Antibody Fv variants against a four helix bundle protein

Target, a four helix bundle protein: MRNDKDNLIVKLTFEFALEIISFSEEIRKTNRFEMASQIFRSGTSIGANIREAQNAESKADFIHKFKISAKETDELLFWLELCQNSEFYPNPNEELFKKLQSINLIISKIISSSKKG

Starting Fv, numbered sequentially along each chain: VH: EVQLVESGGGLVQPGGSLRLSCAASGFTFSDFAMNWVRQAPGKGLEWVGEIFDADLGYTTHYAESVKGRFTISRDDSKNSLYLQMNSLKTEDTAVYYCARLVFMTFFIEDEDDRKSPWGQGTTVTVSS VL: DIVMTQTPLSLSVTPGQPASISCKSSQSLLAVGGVQVLNWVLQKPGQSPQRLIYEGSNRDSGVPDRFSGSGSGTDFTLKISRVEAEDVGVYYCMQGILLPTFGQGTKLEIK

Modelled complex:
């Protein structure tokens, strides 16, 4: 995938990871280290697996990396919803949720396209 | 031969309900996401919504203009796609197309699976 | 949502002359495999839409080679090298990288 530098999902997941890092630091300032760690790990893993997929050894390996990112997306959504509905954590902004929803949709479309045949 | 055939269109009053069907043949229906697209008289094409396959949990997405009023479902055993339309408005008057929208073929080896068929459409008129 | 903007919205062409339709997206349509997630669709008078071009530049089976698609990222073009009477209709670009959206359509007429 040598010419994928403007690949939308790669770009979005990188930008999203930077926003997640910022939010996790906001949580760390409240001494809520376990939640900050969960959000940091799951939120940055989405893009990391997408980037690894660009160098996948096979079609099956490529799709496997995207399925891992889909699972991380679902997990992160759960953590963010907990933050939104708990008085102990900062509220995630709506832009974070919107970007995650877009990422989830793109991943789903890629996984869906791989089941032909 | 890949075919999609819509049915169930007709005249309905504002606030009413109507259910559209799409019969699929010539391909493994259960492997594909399916879509509804509409076209109001004299207007352009507007995507209405989609439903993914079973491996993606039959998840659905809708255009904002129909969200909360329209429901897409499928029955893989009958090779059928459905659109339940509730709380219909005059703005919903359109020809409704069933479509298998294919955008990415990178993982598709079968030539017939790369095709992106549309049905002939069924007309829905919402009028007093 | 990704906004798809077509220009021109109407095009009147003398038979045998070229035609060019532009499509711009509000976000990049580049996906895995170097693929541009953009289709060109033609709706002839009284007919259902049919895909002409997929992935930005690939012609569907049965589409004459006078049709060509090009572009990448956010800027795409459909060209018809020599317009024929059978080419009349409305041309739409559409993206499928997110929730599918269409351009406004370009009506091609013979002058």
């Amino acid at each position: 995938m040598r010419n994928d530098k403007d690949n939308l999902i790669v770009k979005l997941t990188f930008e999203f990871a930077l926003e997640i890092i910022s939010f996790s630091e906001e949580i760390r300032k409240t001494n809520r280290f376990e939640m900050a760690s969960q959000i940091f790990r799951s939120g940055t893993s989405i893009g990391a697996n997408i980037r690894e997929a660009q160098n996948a050894e096979s079609k099956a390996d490529f799709i496997h990396k995207f399925k891992i990112s889909a699972k991380e997306t679902d997990e992160l959504l759960f953590w963010l919803e907990l933050c939104q509905n708990s008085e102990f954590y900062p509220n995630p902004n709506e832009e974070l949720f919107k970007k995650l929803q877009s990422i989830n949709l793109i991943i789903s479309k890629i996984i869906s396209s791989s089941k032909k045949g | 031969e890949v075919q999609l055939v819509e049915s169930g269109g007709g005249l309905v009053q504002p606030g009413g309900s109507l259910r559209l069907s799409c019969a699929a043949s010539g391909f493994t229906f259960s492997d594909f996401a399916m879509n509804w697209v509409r076209q109001a008289p004299g207007k352009g094409l507007e995507w209405v919504g989609e439903i993914f396959d079973a491996d993606l949990g039959y998840t659905t997405h809708y255009a904002e203009s129909v969200k909360g009023r329209f429901t897409i479902s499928r029955d893989d055993s009958k090779n059928s796609l459905y659109l339940q339309m509730n709380s219909l408005k005059t703005e919903d008057t359109a020809v409704y197309y069933c479509a298998r929208l294919v955008f990415m073929t990178f993982f598709i080896e079968d030539e017939d699976d790369r095709k992106s068929p549309w049905g002939q459409g069924t007309t829905v008129t919402v009028s007093s | 949502d990704i906004v798809m903007t077509q220009t021109p919205l109407s095009l009147s062409v003398t038979p045998g002359q070229p035609a060019s339709i532009s499509c711009k997206s509000s976000q990049s349509l580049l996906a895995v495999g170097g693929v541009q997630v953009l289709n060109w669709v033609l709706q002839k008078p009284g007919q259902s839409p049919q895909r002409l071009i997929y992935e930005g530049s690939n012609r569907d089976s049965g589409v004459p080679d006078r049709f060509s698609g090009s572009g990448s990222g956010t800027d795409f073009t459909l060209k018809i090298s020599r317009v024929e009477a059978e080419d009349v209709g409305v041309y739409y670009c559409m993206q499928g990288i997110l929730l599918p959206t269409f351009g406004q359509g370009t009506k091609l007429e013979i002058k």

Nothing was measured in the lab: all structures and effects on binding are a model's predictions.

1. Heavy-chain L56→F left predicted binding about the same, and the starting design remained the baseline. Leucine at this CDR-H2 position lay against target S108, I111 and S112, and phenylalanine covered the same stretch of helix. The larger ring apparently fitted without finding anything new to hold. A salt bridge also appeared between heavy-chain E109 and target K59, with no evident benefit.

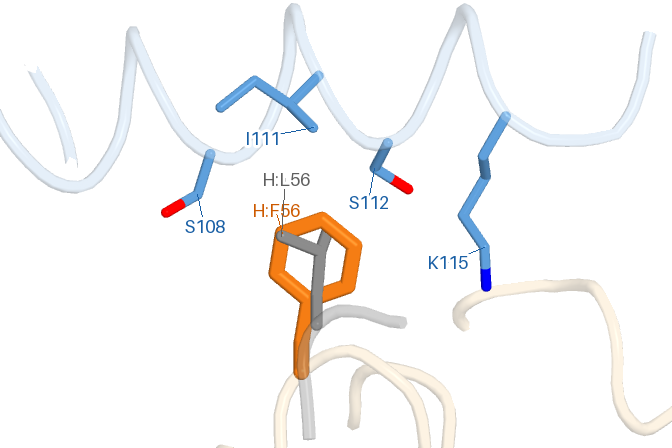
Heavy-chain L56→F beside target S108, I111, S112 and K115, with the old side chain in gray, the new one in orange and target residues in blue. These views use one predicted model apiece and draw its polar contacts as dashes; a bond that most other predictions lack is treated as absent in the text.

2. Heavy-chain F107→I was predicted to impair binding and was not kept. The CDR-H3 phenylalanine had contacted target K59, F62, I63 and S114. Isoleucine added target S113 but lost F62, which heavy-chain F106 picked up instead. That exchange did not make up the difference, suggesting that this site suited a broad aromatic ring better than a shorter, branched side chain.

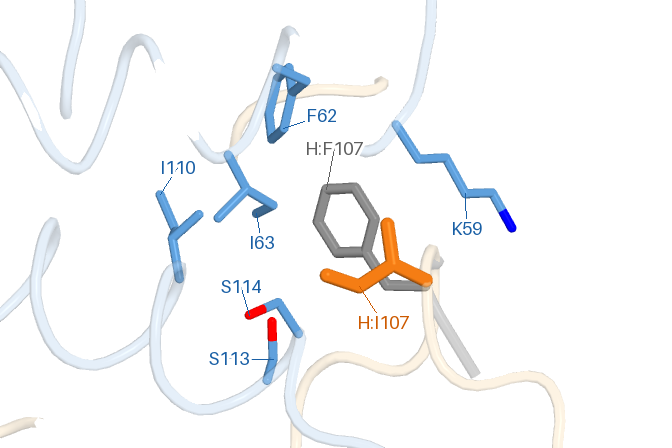
Heavy-chain F107→I among target K59, F62, I63, S113 and S114.

3. Heavy-chain F52→L + D55→L + D113→L made the Fv far less likely to bind, by the model, and the set was dropped. In the baseline, heavy-chain F52 spread across target L105, S108, K109 and S112, heavy-chain D55 formed a salt bridge with target K115, and heavy-chain D113 only grazed target K116. The variant could not be placed reliably on the target, so its contacts were unknown. Losing the ring and two negative charges may have mattered, but no single mutation could be blamed.

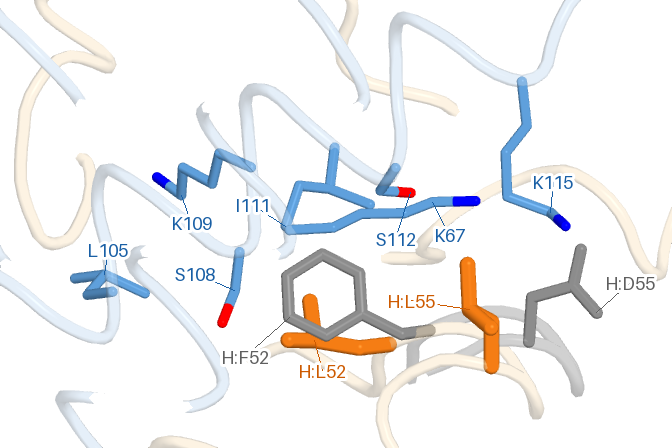
Heavy-chain F52→L + D55→L with target L105, S108, K109, S112 and K115.

4. Heavy-chain D53→E was predicted to boost binding and entered the baseline. Aspartate in this CDR-H2 position had only brushed target K115. Glutamate formed a hydrogen bond with target S112 and a salt bridge with target K116, while heavy-chain F107 lost contact with target I63. Since the charge was unchanged, the gain probably came from reach: one more methylene brought the carboxylate within range of polar partners.

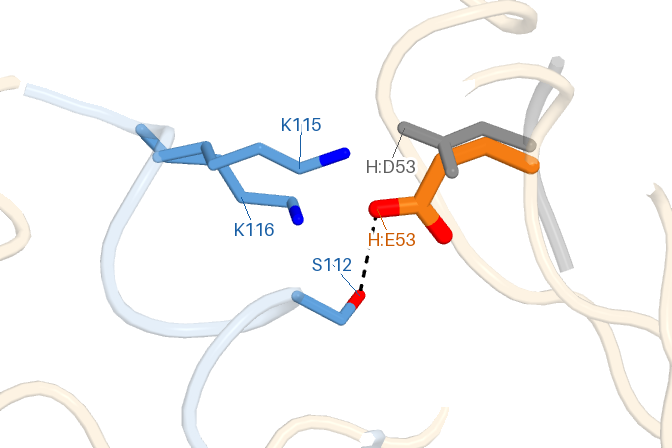
Heavy-chain D53→E near target S112, K115 and K116.

5. With light-chain L98→F, predicted affinity fell, so leucine stayed. Both side chains at this CDR-L3 position rested on target S102, L105 and I106. With phenylalanine, the position's backbone hydrogen bond to target K109 disappeared, as did the salt bridge from heavy-chain E53 to target K116. Those losses need not have been the cause, as the rigid ring may simply have fitted the helix surface less well.

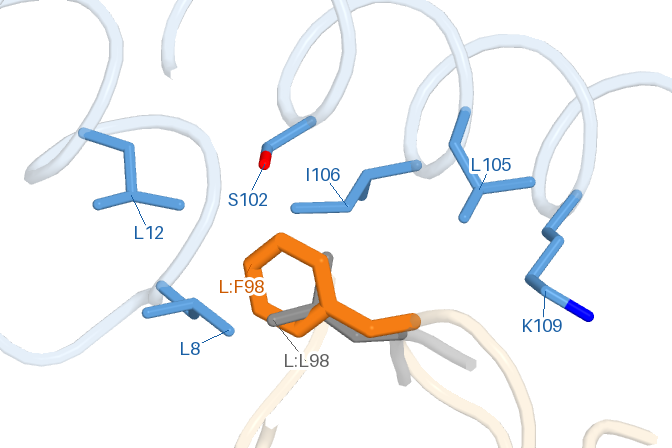
Light-chain L98→F with target L8, S102, L105, I106 and K109.

6. Heavy-chain M104→Q was expected neither to help nor to hurt, and the baseline stood. The CDR-H3 methionine had leaned on target K109 and I110, whereas the more polar glutamine only skimmed these and target S113. The salt bridge and backbone hydrogen bond lost in trial 5 vanished here too, at no clear cost. This suggested that neither bond, nor the methionine's packing, was essential.

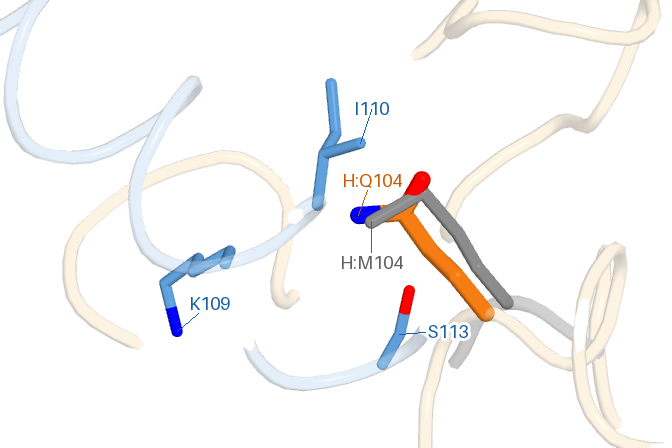
Heavy-chain M104→Q beside target K109, I110 and S113.

7. Heavy-chain M104→I + light-chain V32→I + light-chain L98→A was predicted to diminish binding and was set aside. Heavy-chain I104 traded target K109 and I110 for S113. In CDR-L1, light-chain I32 kept target F62 and F66 and touched I9 and Q54, but also let go of I110. Light-chain A98 scarcely reached the helix that leucine had covered. Elsewhere, heavy-chain D31 and E53 lost their bonds to target K116, and heavy-chain D55 gained a salt bridge with target K67. Thinner hydrophobic cover of target L105, I106 and I110 was a plausible cause, though the mutations were not separated.

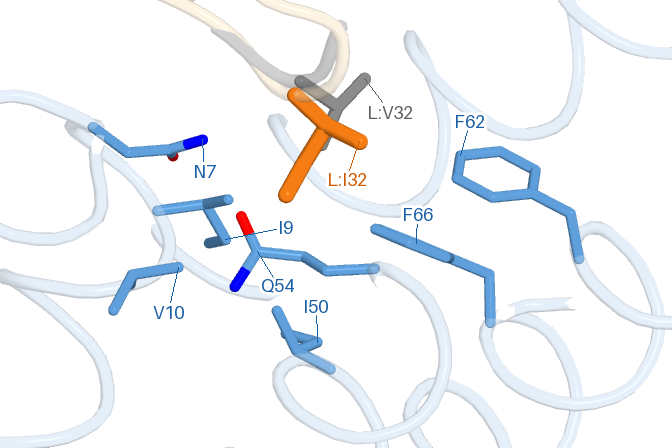
Light-chain V32→I among target I9, Q54, F62 and F66.

8. Light-chain G33→L made the Fv more likely to bind, by the model, and was carried forward. Glycine in this CDR-L1 position had made no lasting contact, while leucine settled against target F62. Burying more of that aromatic ring under a nonpolar side chain probably explained the gain. Heavy-chain F106 also came to rest on target S114, and light-chain S28 formed a hydrogen bond to the backbone of target D6.

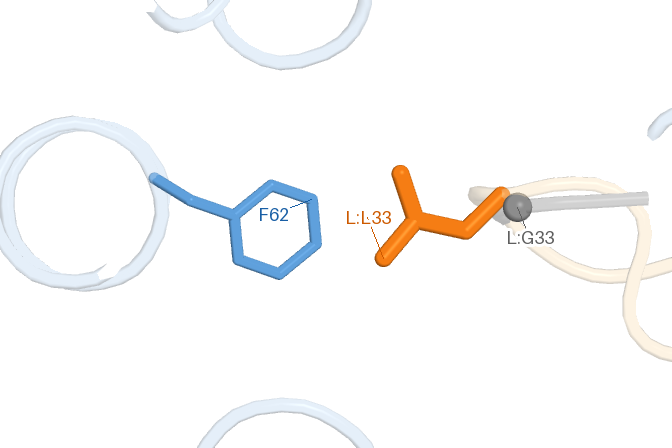
Light-chain G33→L next to target F62.

9. With heavy-chain D31→Q + heavy-chain A33→I + light-chain V32→P, predicted affinity rose, and all three joined the baseline. In CDR-H1, heavy-chain Q31 retained the backbone hydrogen bond to target K116, and heavy-chain I33 pressed on target S112, which alanine had hardly reached. Light-chain P32 kept valine's contacts with target Q54, F62, F66 and I110 and added I9. Heavy-chain F106 gained target I110, while heavy-chain L56 and M104 lost target I111 and S113, respectively. Fuller packing and a loop stiffened by proline may both have contributed, but the trial did not isolate either.

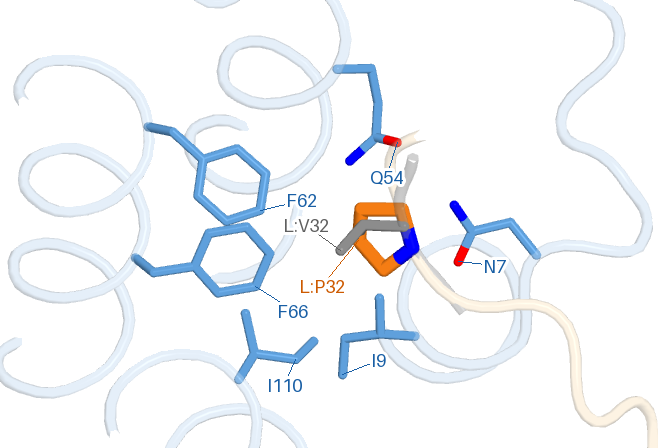
Light-chain V32→P among target I9, Q54, F62, F66 and I110.

10. Heavy-chain D55→Y made little difference to predicted affinity and was not adopted. Aspartate had both lain against target K115 and paired with its charge. Tyrosine kept the contact, gave up the salt bridge and formed a hydrogen bond with target K67. A negative charge therefore seemed dispensable here, at least when another polar interaction replaced it.

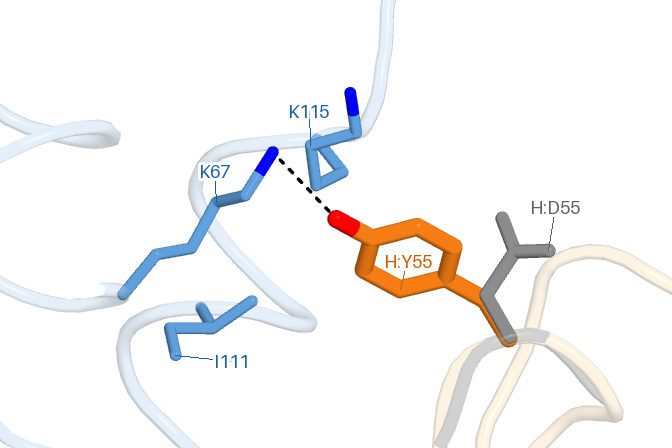
Heavy-chain D55→Y with target K67, I111 and K115.

11. Heavy-chain I33→H + E53→R + I108→E was expected to hurt binding, and the baseline was retained. Heavy-chain H33 stayed on target S112 and added a hydrogen bond to it, while heavy-chain R53 bonded to that serine's backbone. In CDR-H3, heavy-chain E108 lost isoleucine's hold on target K116 and found no stable partner, despite its complementary charge. Heavy-chain F32 also left that lysine, and heavy-chain Q31 moved from it to target K115. Contacts with target L105 and F62 were reshuffled too, but the release of target K116 seemed the likeliest cost of the combination.

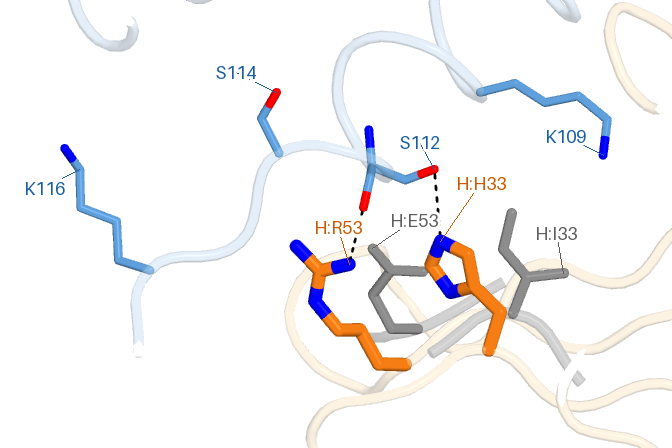
Heavy-chain E53→R + I33→H near target K109, S112, S114 and K116.

12. Heavy-chain I33→G + E53→N + M104→L lowered predicted affinity and was discarded. The first two mutations removed packing and a hydrogen bond at target S112. In their place, glycine bonded to the backbone of target K116 and asparagine to that of target K115. Heavy-chain L104 kept target I110 but exchanged K109 for S113. Heavy-chain F52 came away from target S108 and K109, and heavy-chain Q31 lost its bond to target K116. New CDR-H3 contacts with target K59 and I63 apparently did not offset the looser fit around target S112.

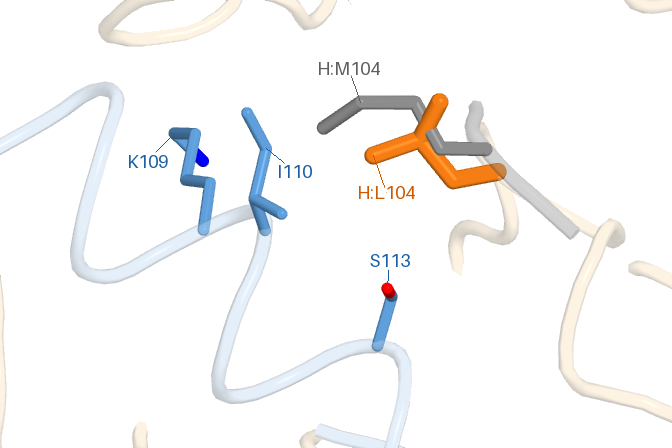
Heavy-chain M104→L beside target K109, I110 and S113.

13. Heavy-chain F107→Q + light-chain P32→N + light-chain L98→Y was predicted to impair binding severely and was rejected. The Fv shifted on the target. Heavy-chain Q107 lost target F62 and barely reached K59, S114 and G117. Light-chain N32 hydrogen-bonded to target N7 and kept F62 and F66, but lost I9, Q54 and I110. Light-chain Y98 swapped target L105 for L8. Light-chain L33 also left target F62, and light-chain S28 lost its bond to target D6. Placing two polar amides on a largely hydrophobic patch was probably costly, although the tyrosine may have shared responsibility.

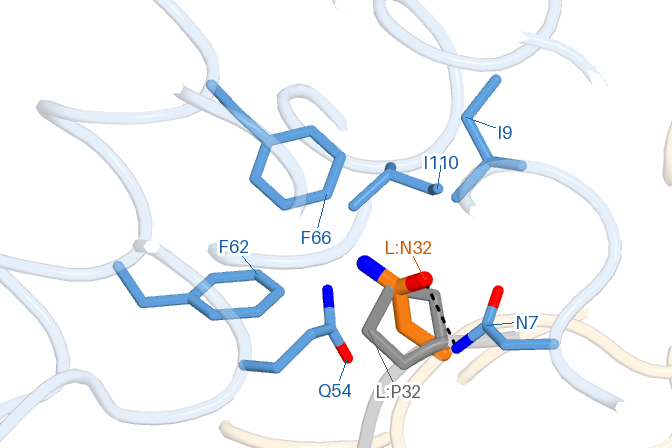
Light-chain P32→N among target N7, I9, Q54, F62, F66 and I110.

14. Heavy-chain F32→L + light-chain L30→Y + light-chain P32→I left the Fv less likely to bind, by the model, so none was kept. Heavy-chain L32 failed to maintain the ring's contact with target K116. Light-chain Y30 preserved the contact with target D6 and the backbone pairing with target L8, but lost N7. Light-chain I32 held all of proline's partners except target I9. Heavy-chain F106 slipped off target I110 as heavy-chain M104 gained target S113. Several modest packing losses may have added up.

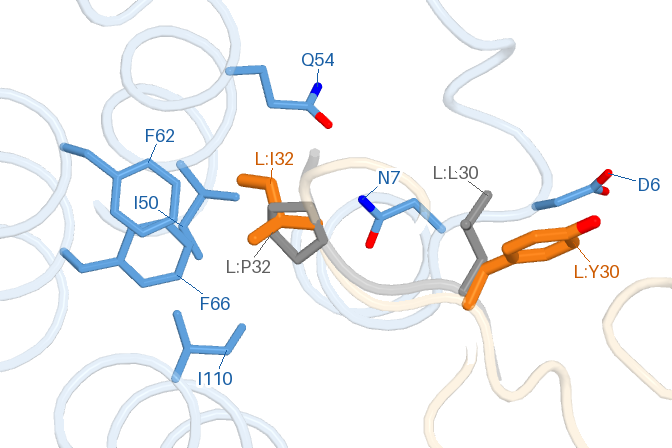
Light-chain P32→I + L30→Y with target D6, N7, Q54, F62, F66 and I110.

15. After light-chain S28→H, predicted binding was essentially unchanged, and serine stayed. The CDR-L1 serine had hydrogen-bonded to the backbone of target D6, whereas histidine made only glancing contact with target D6 and L8. Light-chain P32 also lost target F66. The hydrogen bond to this target loop appeared to contribute little, perhaps because water could readily replace it.

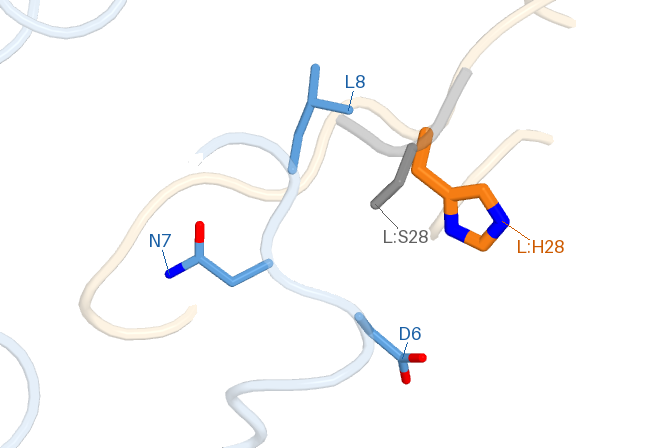
Light-chain S28→H near target D6, N7 and L8.

16. Heavy-chain F106→N + light-chain I97→V + light-chain L98→Y was predicted to diminish binding and was not taken up. Heavy-chain F106 had covered target I110 and S114, but asparagine made no persistent contact. The shorter light-chain V97 kept target L8 and lost I106. Light-chain Y98 retained leucine's packing partners and added a hydrogen bond to target S102, while both it and light-chain G96 lost backbone bonds to target K109. The new polar bond, and a contact between heavy-chain M104 and target S113, seemingly could not repay the lost hydrophobic cover.

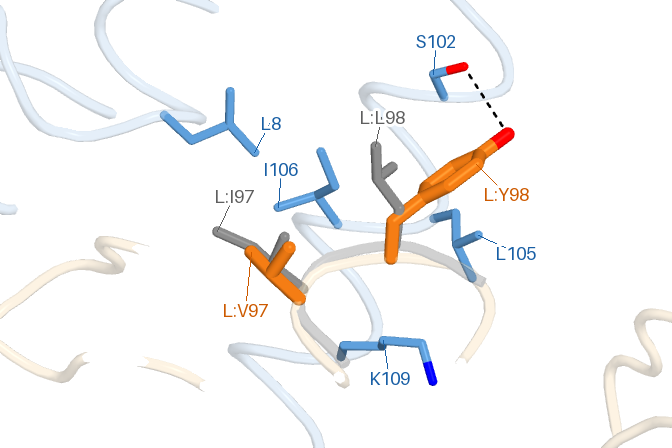
Light-chain L98→Y + I97→V with target L8, S102, L105, I106 and K109.

The best design was the baseline set in trial 9, which was far more likely to bind than the starting Fv, by the model. It carried heavy-chain D31→Q + A33→I + D53→E and light-chain V32→P + G33→L, and its interface was predicted with confidence.

Final Fv: VH: EVQLVESGGGLVQPGGSLRLSCAASGFTFSQFIMNWVRQAPGKGLEWVGEIFEADLGYTTHYAESVKGRFTISRDDSKNSLYLQMNSLKTEDTAVYYCARLVFMTFFIEDEDDRKSPWGQGTTVTVSS VL: DIVMTQTPLSLSVTPGQPASISCKSSQSLLAPLGVQVLNWVLQKPGQSPQRLIYEGSNRDSGVPDRFSGSGSGTDFTLKISRVEAEDVGVYYCMQGILLPTFGQGTKLEIK

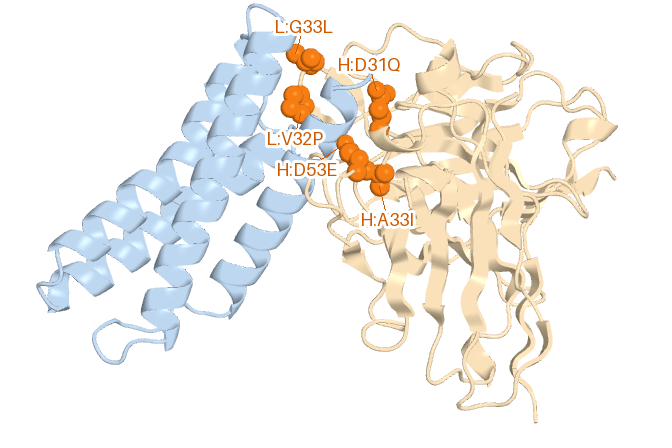
The whole final complex, with the target in pale blue, the Fv in pale orange and the side chains that differ from the start as orange spheres.

Overall, the predictions favored nonpolar cover of the target patch around F62, F66 and I110. Single mutations supported phenylalanine over isoleucine at heavy-chain 107 and leucine over glycine at light-chain 33. Light-chain P32 and heavy-chain F106 completed that cover, though they were tested only in combinations. Along target S102, L105 and I106, the model preferred a medium aliphatic side chain, leucine, at light-chain 98, flanked by light-chain I97 and L99.

On the more polar target stretch from S108 to K116, the predictions favored the reach of glutamate at heavy-chain 53, which hydrogen-bonded to target S112 while heavy-chain I33 packed against it. The target's lysines served as packing surfaces as well as charges. Heavy-chain F52 lay on target K109, which also formed a salt bridge with heavy-chain E50, and heavy-chain F32 and I108 lay on target K116. Heavy-chain 55, 56 and 104 and light-chain 28 each tolerated the one substitution tried alone.

The predictions argued against a ring at light-chain 98 and, on the weaker evidence of combined mutations, against alanine there. That same kind of evidence weighed against polar amides at heavy-chain 106, heavy-chain 107 and light-chain 32, and against removing the rings at heavy-chain 32 and 52. Variants that gained a hydrogen bond while giving up substantial hydrophobic packing were repeatedly predicted to bind less well.